Side chains at the interface of a helical minibinder

A phenylalanine on a helix, with nonpolar neighbors on one hand and charged ones on the other, is our landmark on this target, a bacterial polyhydroxyalkanoic acid system protein.

Here is the target sequence: MAKLSIVVSHRLSQDEALKRIKTLLSEVKIQFADKISDLREEWNDNTGKFSFSAMGFAVSGILTVNPSAVELSGNLPFAVSFFKGKIESTIRERAETLLN

And here is the starting binder, 72 residues in three helices: MSQKMKNFLNDVKEFAGRMKSPLDVRLFQIFAIIIGIIIAVAQGDSEEEIEEVEEELEEIEEEAIEKIEAAQ

Computed backbone of the complex, before any changes:
Amino acid sequence: MAKLSIVVSHRLSQDEALKRIKTLLSEVKIQFADKISDLREEWNDNTGKFSFSAMGFAVSGILTVNPSAVELSGNLPFAVSFFKGKIESTIRERAETLLN
Amino acid sequence: MSQKMKNFLNDVKEFAGRMKSPLDVRLFQIFAIIIGIIIAVAQGDSEEEIEEVEEELEEIEEEAIEKIEAAQ
Repeated sequence: MAKLSIVVSHRLSQDEALKRIKTLLSEVKIQFADKISDLREEWNDNTGKFSFSAMGFAVSGILTVNPSAVELSGNLPFAVSFFKGKIESTIRERAETLLN
Repeated sequence: MSQKMKNFLNDVKEFAGRMKSPLDVRLFQIFAIIIGIIIAVAQGDSEEEIEEVEEELEEIEEEAIEKIEAAQ
């Protein structure tokens, strides 16, 4: 399994950021309903566990909402991991631009 | 690129264009990249085609963030 670890800075209150992320997950479920299935989320305070299937591949992850950042950890399907080293670097670069 | 991928990219562009916060766009783009790569792998797309999808998603993200910042 390939692990994805991303930090995205924000300037919202922790409560507002949490609200927006929960709304975002609901909208991802709706907007990509013909591409993904079984999107599930479970929240414990400011940490949310999520999982879904896309094209028969399972994806899971953890979102943590901190006072100034959102941390995302994900587990990617093995078949996708062979093609994703550059992609993981690209995602990390974009997330890190908010830290500098 | 395939019609399924084109439809996916159009859906991403439309949804990102309705967002009102850079945080929303950046988080959405993470899911969009993951889903787009999965679609490409399922279709047997080449590494070059996957890179093209990544570039398109990056352009969508940049345009969405610029729009939000211009509206502030």

Every structure and binding outcome here was computed, and none was measured. That landmark, target Phe32, began in contact with the binder's first and second helices. Each trial altered the best design so far, which I'll call the incumbent, and only a predicted improvement was carried forward.

The first trial was F8G+I33V. Binder Phe8, in the first helix, lay against target Phe32 and Lys35, and binder Ile33, in the second, against target Ile91. Compared with the incumbent, the predicted outcome was a loss. The variant could not be placed reliably. Both substitutions removed nonpolar surface, and glycine tends to loosen helices, so either might have been responsible.

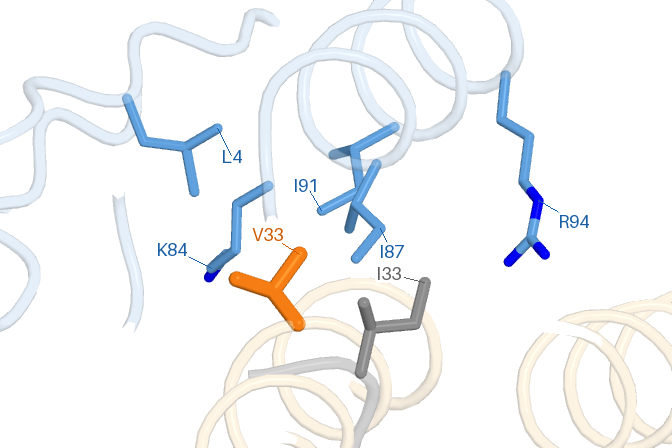
I33V laid onto the earlier pose near target Ile87, Ile91 and Arg94, with the old side chain gray, the new one orange and target residues blue. Only one of the repeated predictions is pictured each time, with dashes for its possible hydrogen bonds; the description keeps to bonds found in a majority of the models.

Next came D24V, in the second helix, where the aspartate only grazed target Arg20 and Leu24. This substitution was expected to raise affinity greatly. Valine settled against both residues, and binder Phe15 gained target Leu24 and Val28, although binder Leu27 lost target Leu24. A compact nonpolar group probably suited the leucine and the arginine's hydrocarbon stem better than a carboxylate did. D24V was carried forward.

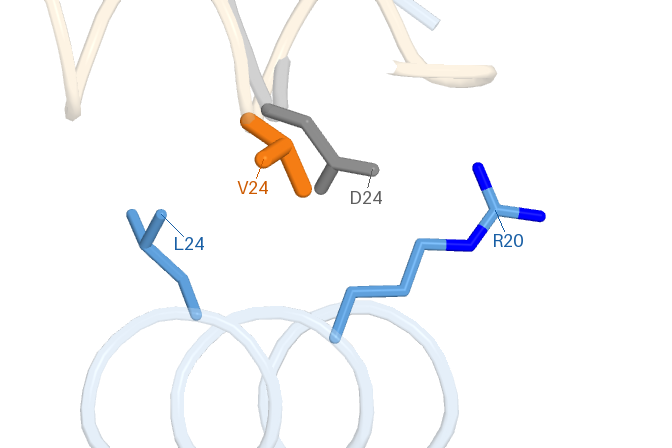
D24V beside target Arg20 and Leu24.

In S21Y+I30W, the binder's loop serine had hydrogen-bonded to target Arg20 and the backbone of Asn100, while the second-helix isoleucine touched target Ile6, Leu72 and Ile91. By prediction, the variant probably bound about as well as the incumbent. Tyrosine rested on target Leu12 and Arg20 without those hydrogen bonds, and tryptophan kept only target Ile6. New packing elsewhere may have offset the losses. Neither substitution was kept.

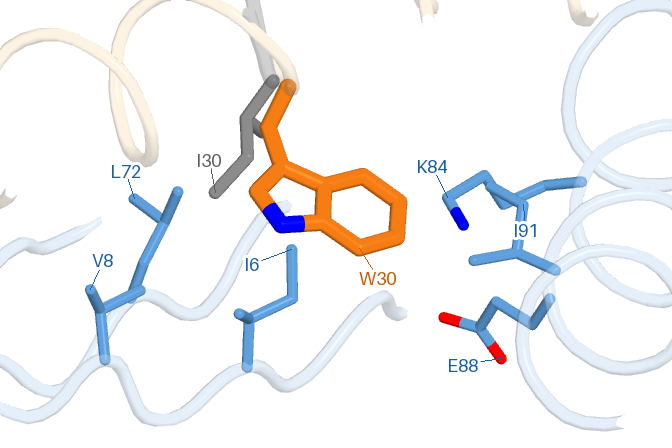
I30W among target Ile6, Val8, Leu72 and Ile91.

F8D+E54D changed the ring lying on target Phe32 and Lys35, plus a third-helix glutamate that skimmed target Lys86 and Thr90. Predicted binding deteriorated sharply, and no trustworthy pose emerged. I would suspect the charge introduced beside the target's phenylalanine, but the substitutions were not separated.

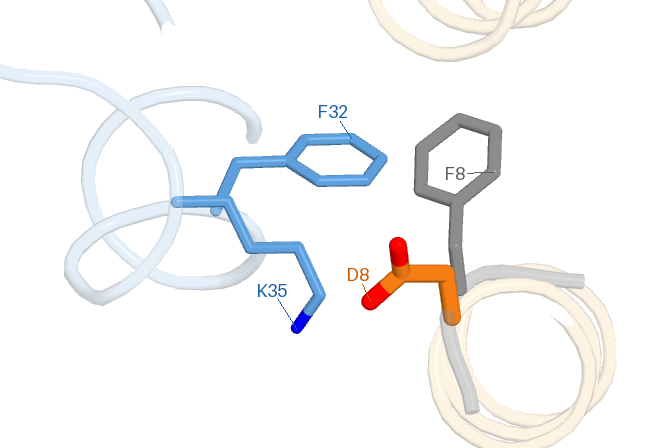
F8D with target Phe32 and Lys35.

Now consider F15Y+F31V. Binder Phe15, in the first helix, spanned target Leu24, Glu27, Val28, Gln31 and Phe32; binder Phe31, in the second, met target Val28, Phe32, Ile36 and Phe52. Against the incumbent, this variant showed a large loss of computed affinity. The binder shifted, with tyrosine touching target Gln31 and Phe32 and hydrogen-bonding to the former's backbone. Valine fell short of target Ile36 and Phe52, which suggests an underfilled hydrophobic patch, though the tyrosine may have contributed.

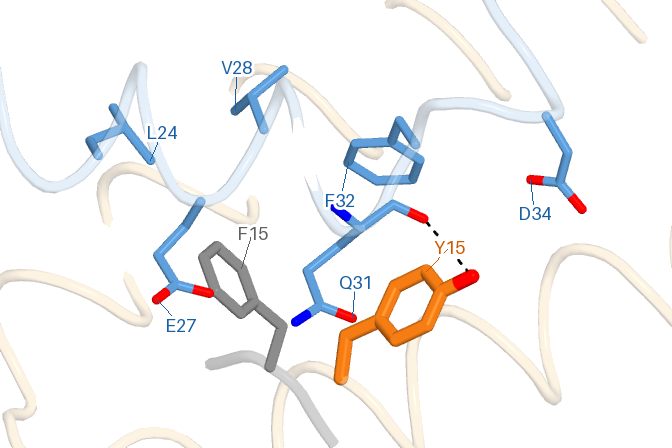
F15Y near target Leu24, Glu27, Val28, Gln31 and Phe32.

F15L+F28Q replaced that same first-helix ring along with binder Phe28, which lay on target Leu24, Val28 and Phe32. The thing to know is that the pair greatly weakened the modelled interaction. The pose moved, leaving leucine with only target Gln31 and glutamine with only target Phe32. Removing both rings plausibly uncovered too much of the target helix's nonpolar face.

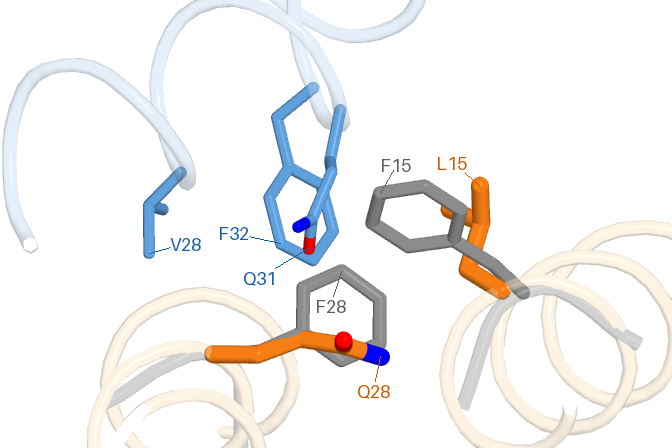
F15L+F28Q by target Val28, Gln31 and Phe32, with the old binder laid onto the new pose.

M19Y changed a loop methionine that just brushed target Leu24. With the incumbent as the comparison, the predicted result was a loss. Yet tyrosine made a hydrogen bond to target Glu27, and binder Leu23 picked up target Val8. The contacts do not explain this one.

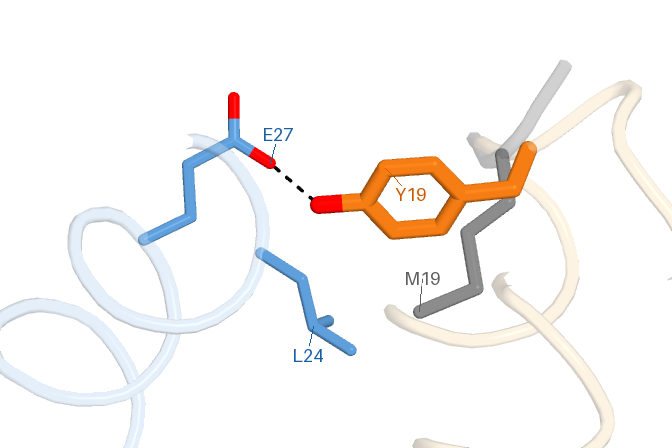
M19Y alongside target Leu24 and Glu27.

S21N+E47P took the serine bonded to target Arg20 and Asn100, and a third-helix glutamate that formed a salt bridge with target Lys86. These substitutions were expected to lower affinity substantially. Neither new residue held a steady contact with the target. The lost polar interactions could account for that, as could proline's constraint on the backbone.

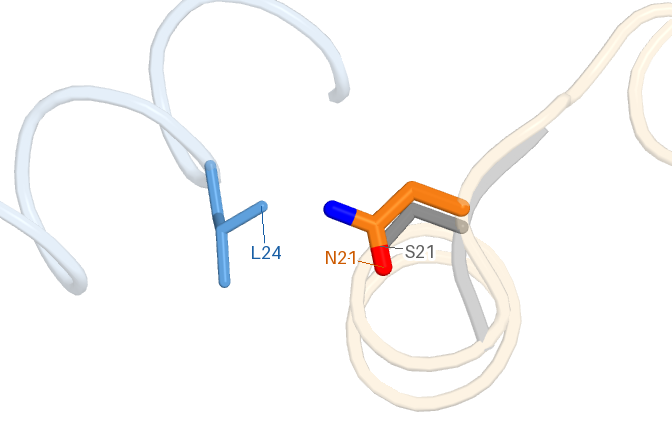
S21N near target Leu24, with the old binder superimposed on the new pose.

Then came F8Y+L23D. Binder Phe8 still lay on target Phe32 and Lys35, while binder Leu23, early in the second helix, touched target His10, Ala17 and Val70. Relative to the incumbent, the prediction was that this pair probably bound better. The binder repositioned: tyrosine only grazed target Ile36, and aspartate lay against target Leu24 and Leu98. Binder Phe15, Met19 and Val24 gained target Lys35, Gln31 and Glu27, respectively. Aspartate is no natural partner for leucines, so the benefit may have come from the new seating as a whole. Both substitutions joined D24V in the incumbent.

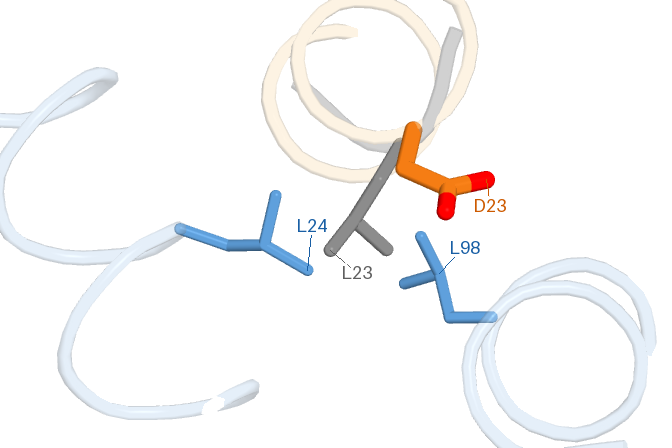
L23D with target Leu24 and Leu98, the old binder laid onto the new pose.

M19L returned to the loop methionine, now resting on target Gln31. Modelled binding deteriorated markedly. Leucine found no lasting contact, and binder Phe31 lost target Leu39. Since tyrosine had also fared worse here, in the earlier pose, methionine's flexible, unbranched chain may have been what fitted.

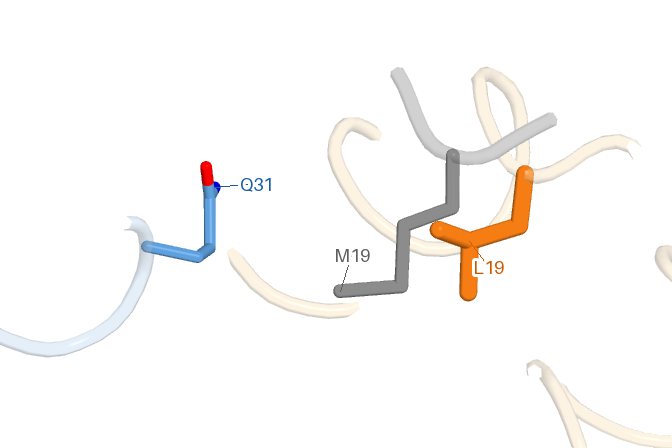
M19L and target Gln31.

In K4L+V24Y, the first-helix lysine had touched target Met55, and the valine target Glu27. The variant showed a large loss of predicted affinity compared with the incumbent. Leucine kept target Met55, while tyrosine reached target Thr23 and Glu27 and hydrogen-bonded to the backbone of target Leu24. However, binder Phe15, Met19 and Asp23 each gave up packing. Perhaps the ring displaced its neighbors where valine had fitted, although K4L cannot be excluded.

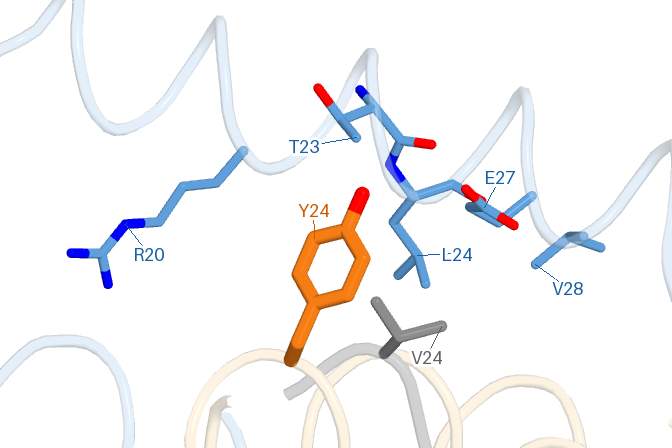
V24Y among target Thr23, Leu24, Glu27 and Val28.

L27N+E58Y altered a second-helix leucine nestled among target Leu24, Leu25, Val28 and Leu98, and a third-helix glutamate paired with target Lys86. What matters here is that the computed interaction weakened severely. There was no dependable pose to inspect. Putting an amide in a hydrocarbon cluster and removing a salt bridge were both plausible costs.

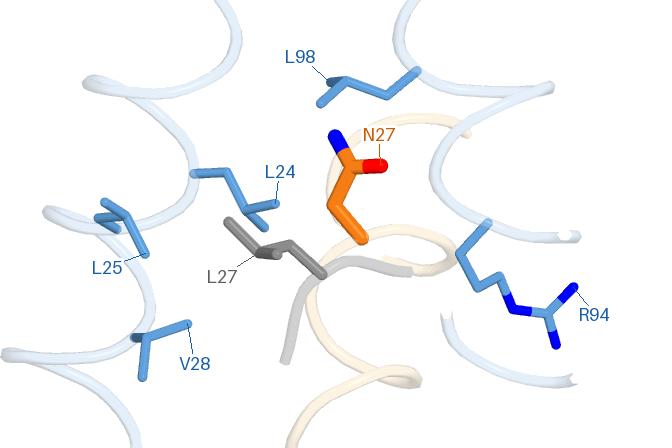
L27N with target Leu24, Leu25, Val28 and Leu98.

I34M changed a second-helix isoleucine seated against target Phe52 and Ile87. The predicted outcome against the incumbent was a heavy loss. Methionine made only glancing contact with those residues and with target Val59 and Leu76, while binder Phe31 came away from target Leu39 and Phe52. Both side chains are hydrophobic, so isoleucine's branched shape apparently mattered.

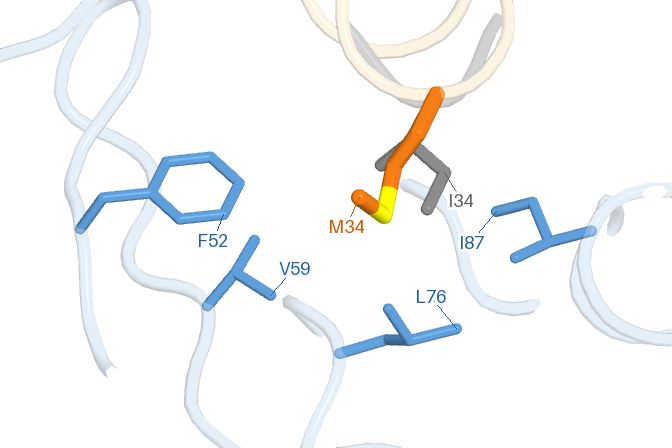
I34M amid target Phe52, Val59, Leu76 and Ile87.

Further along that helix was I38M+A42F. The isoleucine had touched target Ala54, Met55 and Phe57, and the alanine target Met55. The pair was expected to lower affinity a great deal. No pose could be assigned with confidence, so crowding by the longer side chains is only a guess.

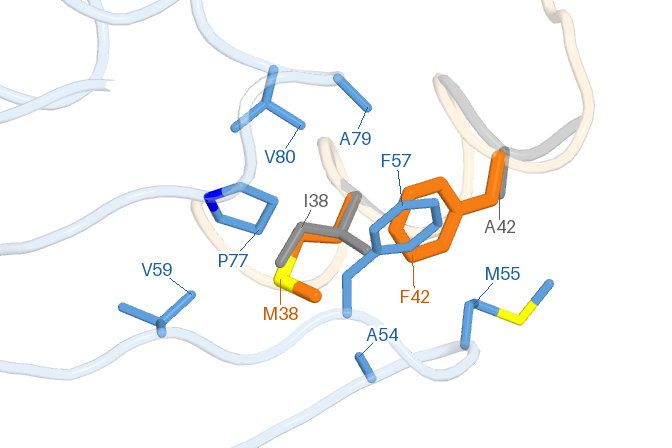
I38M+A42F laid onto the earlier pose near target Ala54, Met55 and Phe57.

For R26E+F31I, the second-helix arginine had lain along target Arg94, Thr97 and Leu98, and the phenylalanine among target Leu25, Val28, Phe32, Leu39 and Phe52. As modelled, the variant probably bound far worse than the incumbent. Glutamate formed a salt bridge with target Arg94, but isoleucine retained only target Val28 and Phe32. That echoed valine at this position and suggests the ring's reach mattered, though neither replacement was tried alone.

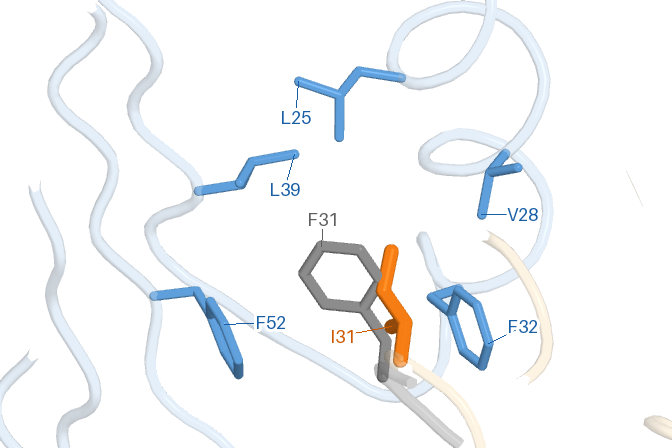
F31I among target Leu25, Val28, Phe32, Leu39 and Phe52.

A42Y+E54Y replaced the alanine on target Met55 and a glutamate that now formed a salt bridge with target Lys86. Predicted binding deteriorated. Binder Tyr42 reached target Phe57, Pro77 and Ala79, while binder Ile38 lost Phe57; binder Tyr54 touched target Lys86 without the charge pairing. The added bulk may merely have displaced existing packing.

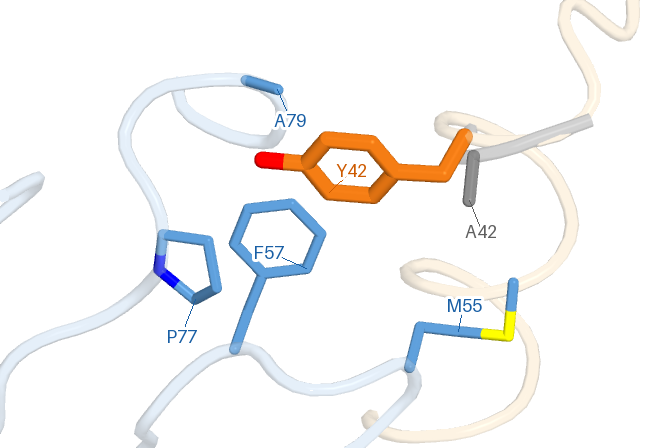
A42Y near target Met55, Phe57, Pro77 and Ala79.

F15K+E54I changed that same glutamate, together with the first-helix phenylalanine now lying on target Lys35 and Ile36. Compared with the incumbent, this binder showed a gain in predicted affinity. Lysine formed a salt bridge with target Asp34 and a hydrogen bond to the backbone of target Gln31, despite the like charge of target Lys35 nearby. Isoleucine lay against target Phe83 and Lys86. The polar pairing, the nonpolar packing or both could have helped, and both substitutions were kept.

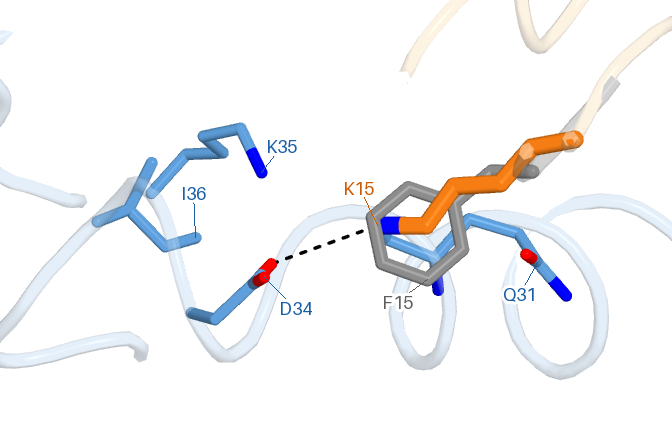
F15K with target Gln31, Asp34, Lys35 and Ile36.

That made F8Y+F15K+L23D+D24V+E54I the best of the series, with a confidently modelled interface and predicted binding far better than the start's.

Here is its sequence: MSQKMKNYLNDVKEKAGRMKSPDVVRLFQIFAIIIGIIIAVAQGDSEEEIEEVIEELEEIEEEAIEKIEAAQ

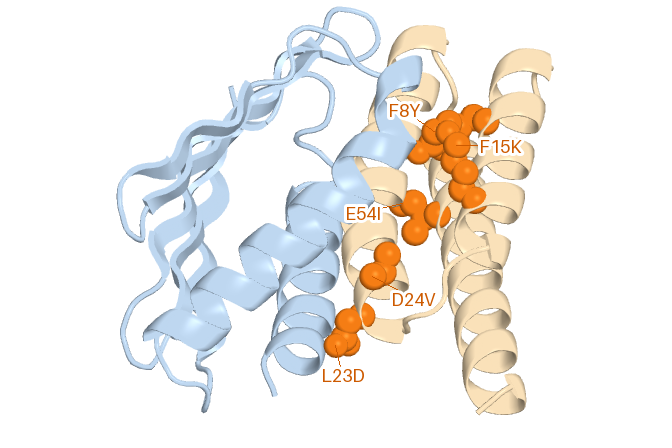
The whole final complex, with the target pale blue, the binder pale orange and side chains that differ from the start as orange spheres.

So what does this target want? The predictions favored a hydrophobic second helix carrying the interface: binder Leu27 against target Leu24, Leu25 and Val28; aromatic rings at binder positions 28 and 31 around target Phe32, the latter reaching target Phe52; and branched isoleucines at binder positions 34 and 38, against target Ile87 and the target's Ala54, Met55 and Phe57 patch, respectively. Of these, only position 34 was tested alone. Single substitutions also favored valine over aspartate at binder position 24, and methionine over leucine or tyrosine at 19.

Around that core, on the evidence of paired substitutions, the predictions favored binder Tyr8 with Asp23, and binder Lys15 facing target Asp34 with binder Ile54 beside target Phe83. They argued against methionine at binder position 34 and, less directly, against glycine or aspartate at 8, amides at 27 or 28, smaller side chains at 31, and bulky rings at 24 or 42. A new hydrogen bond or salt bridge was no guarantee of better predicted binding, particularly where it came with a loss of central nonpolar packing.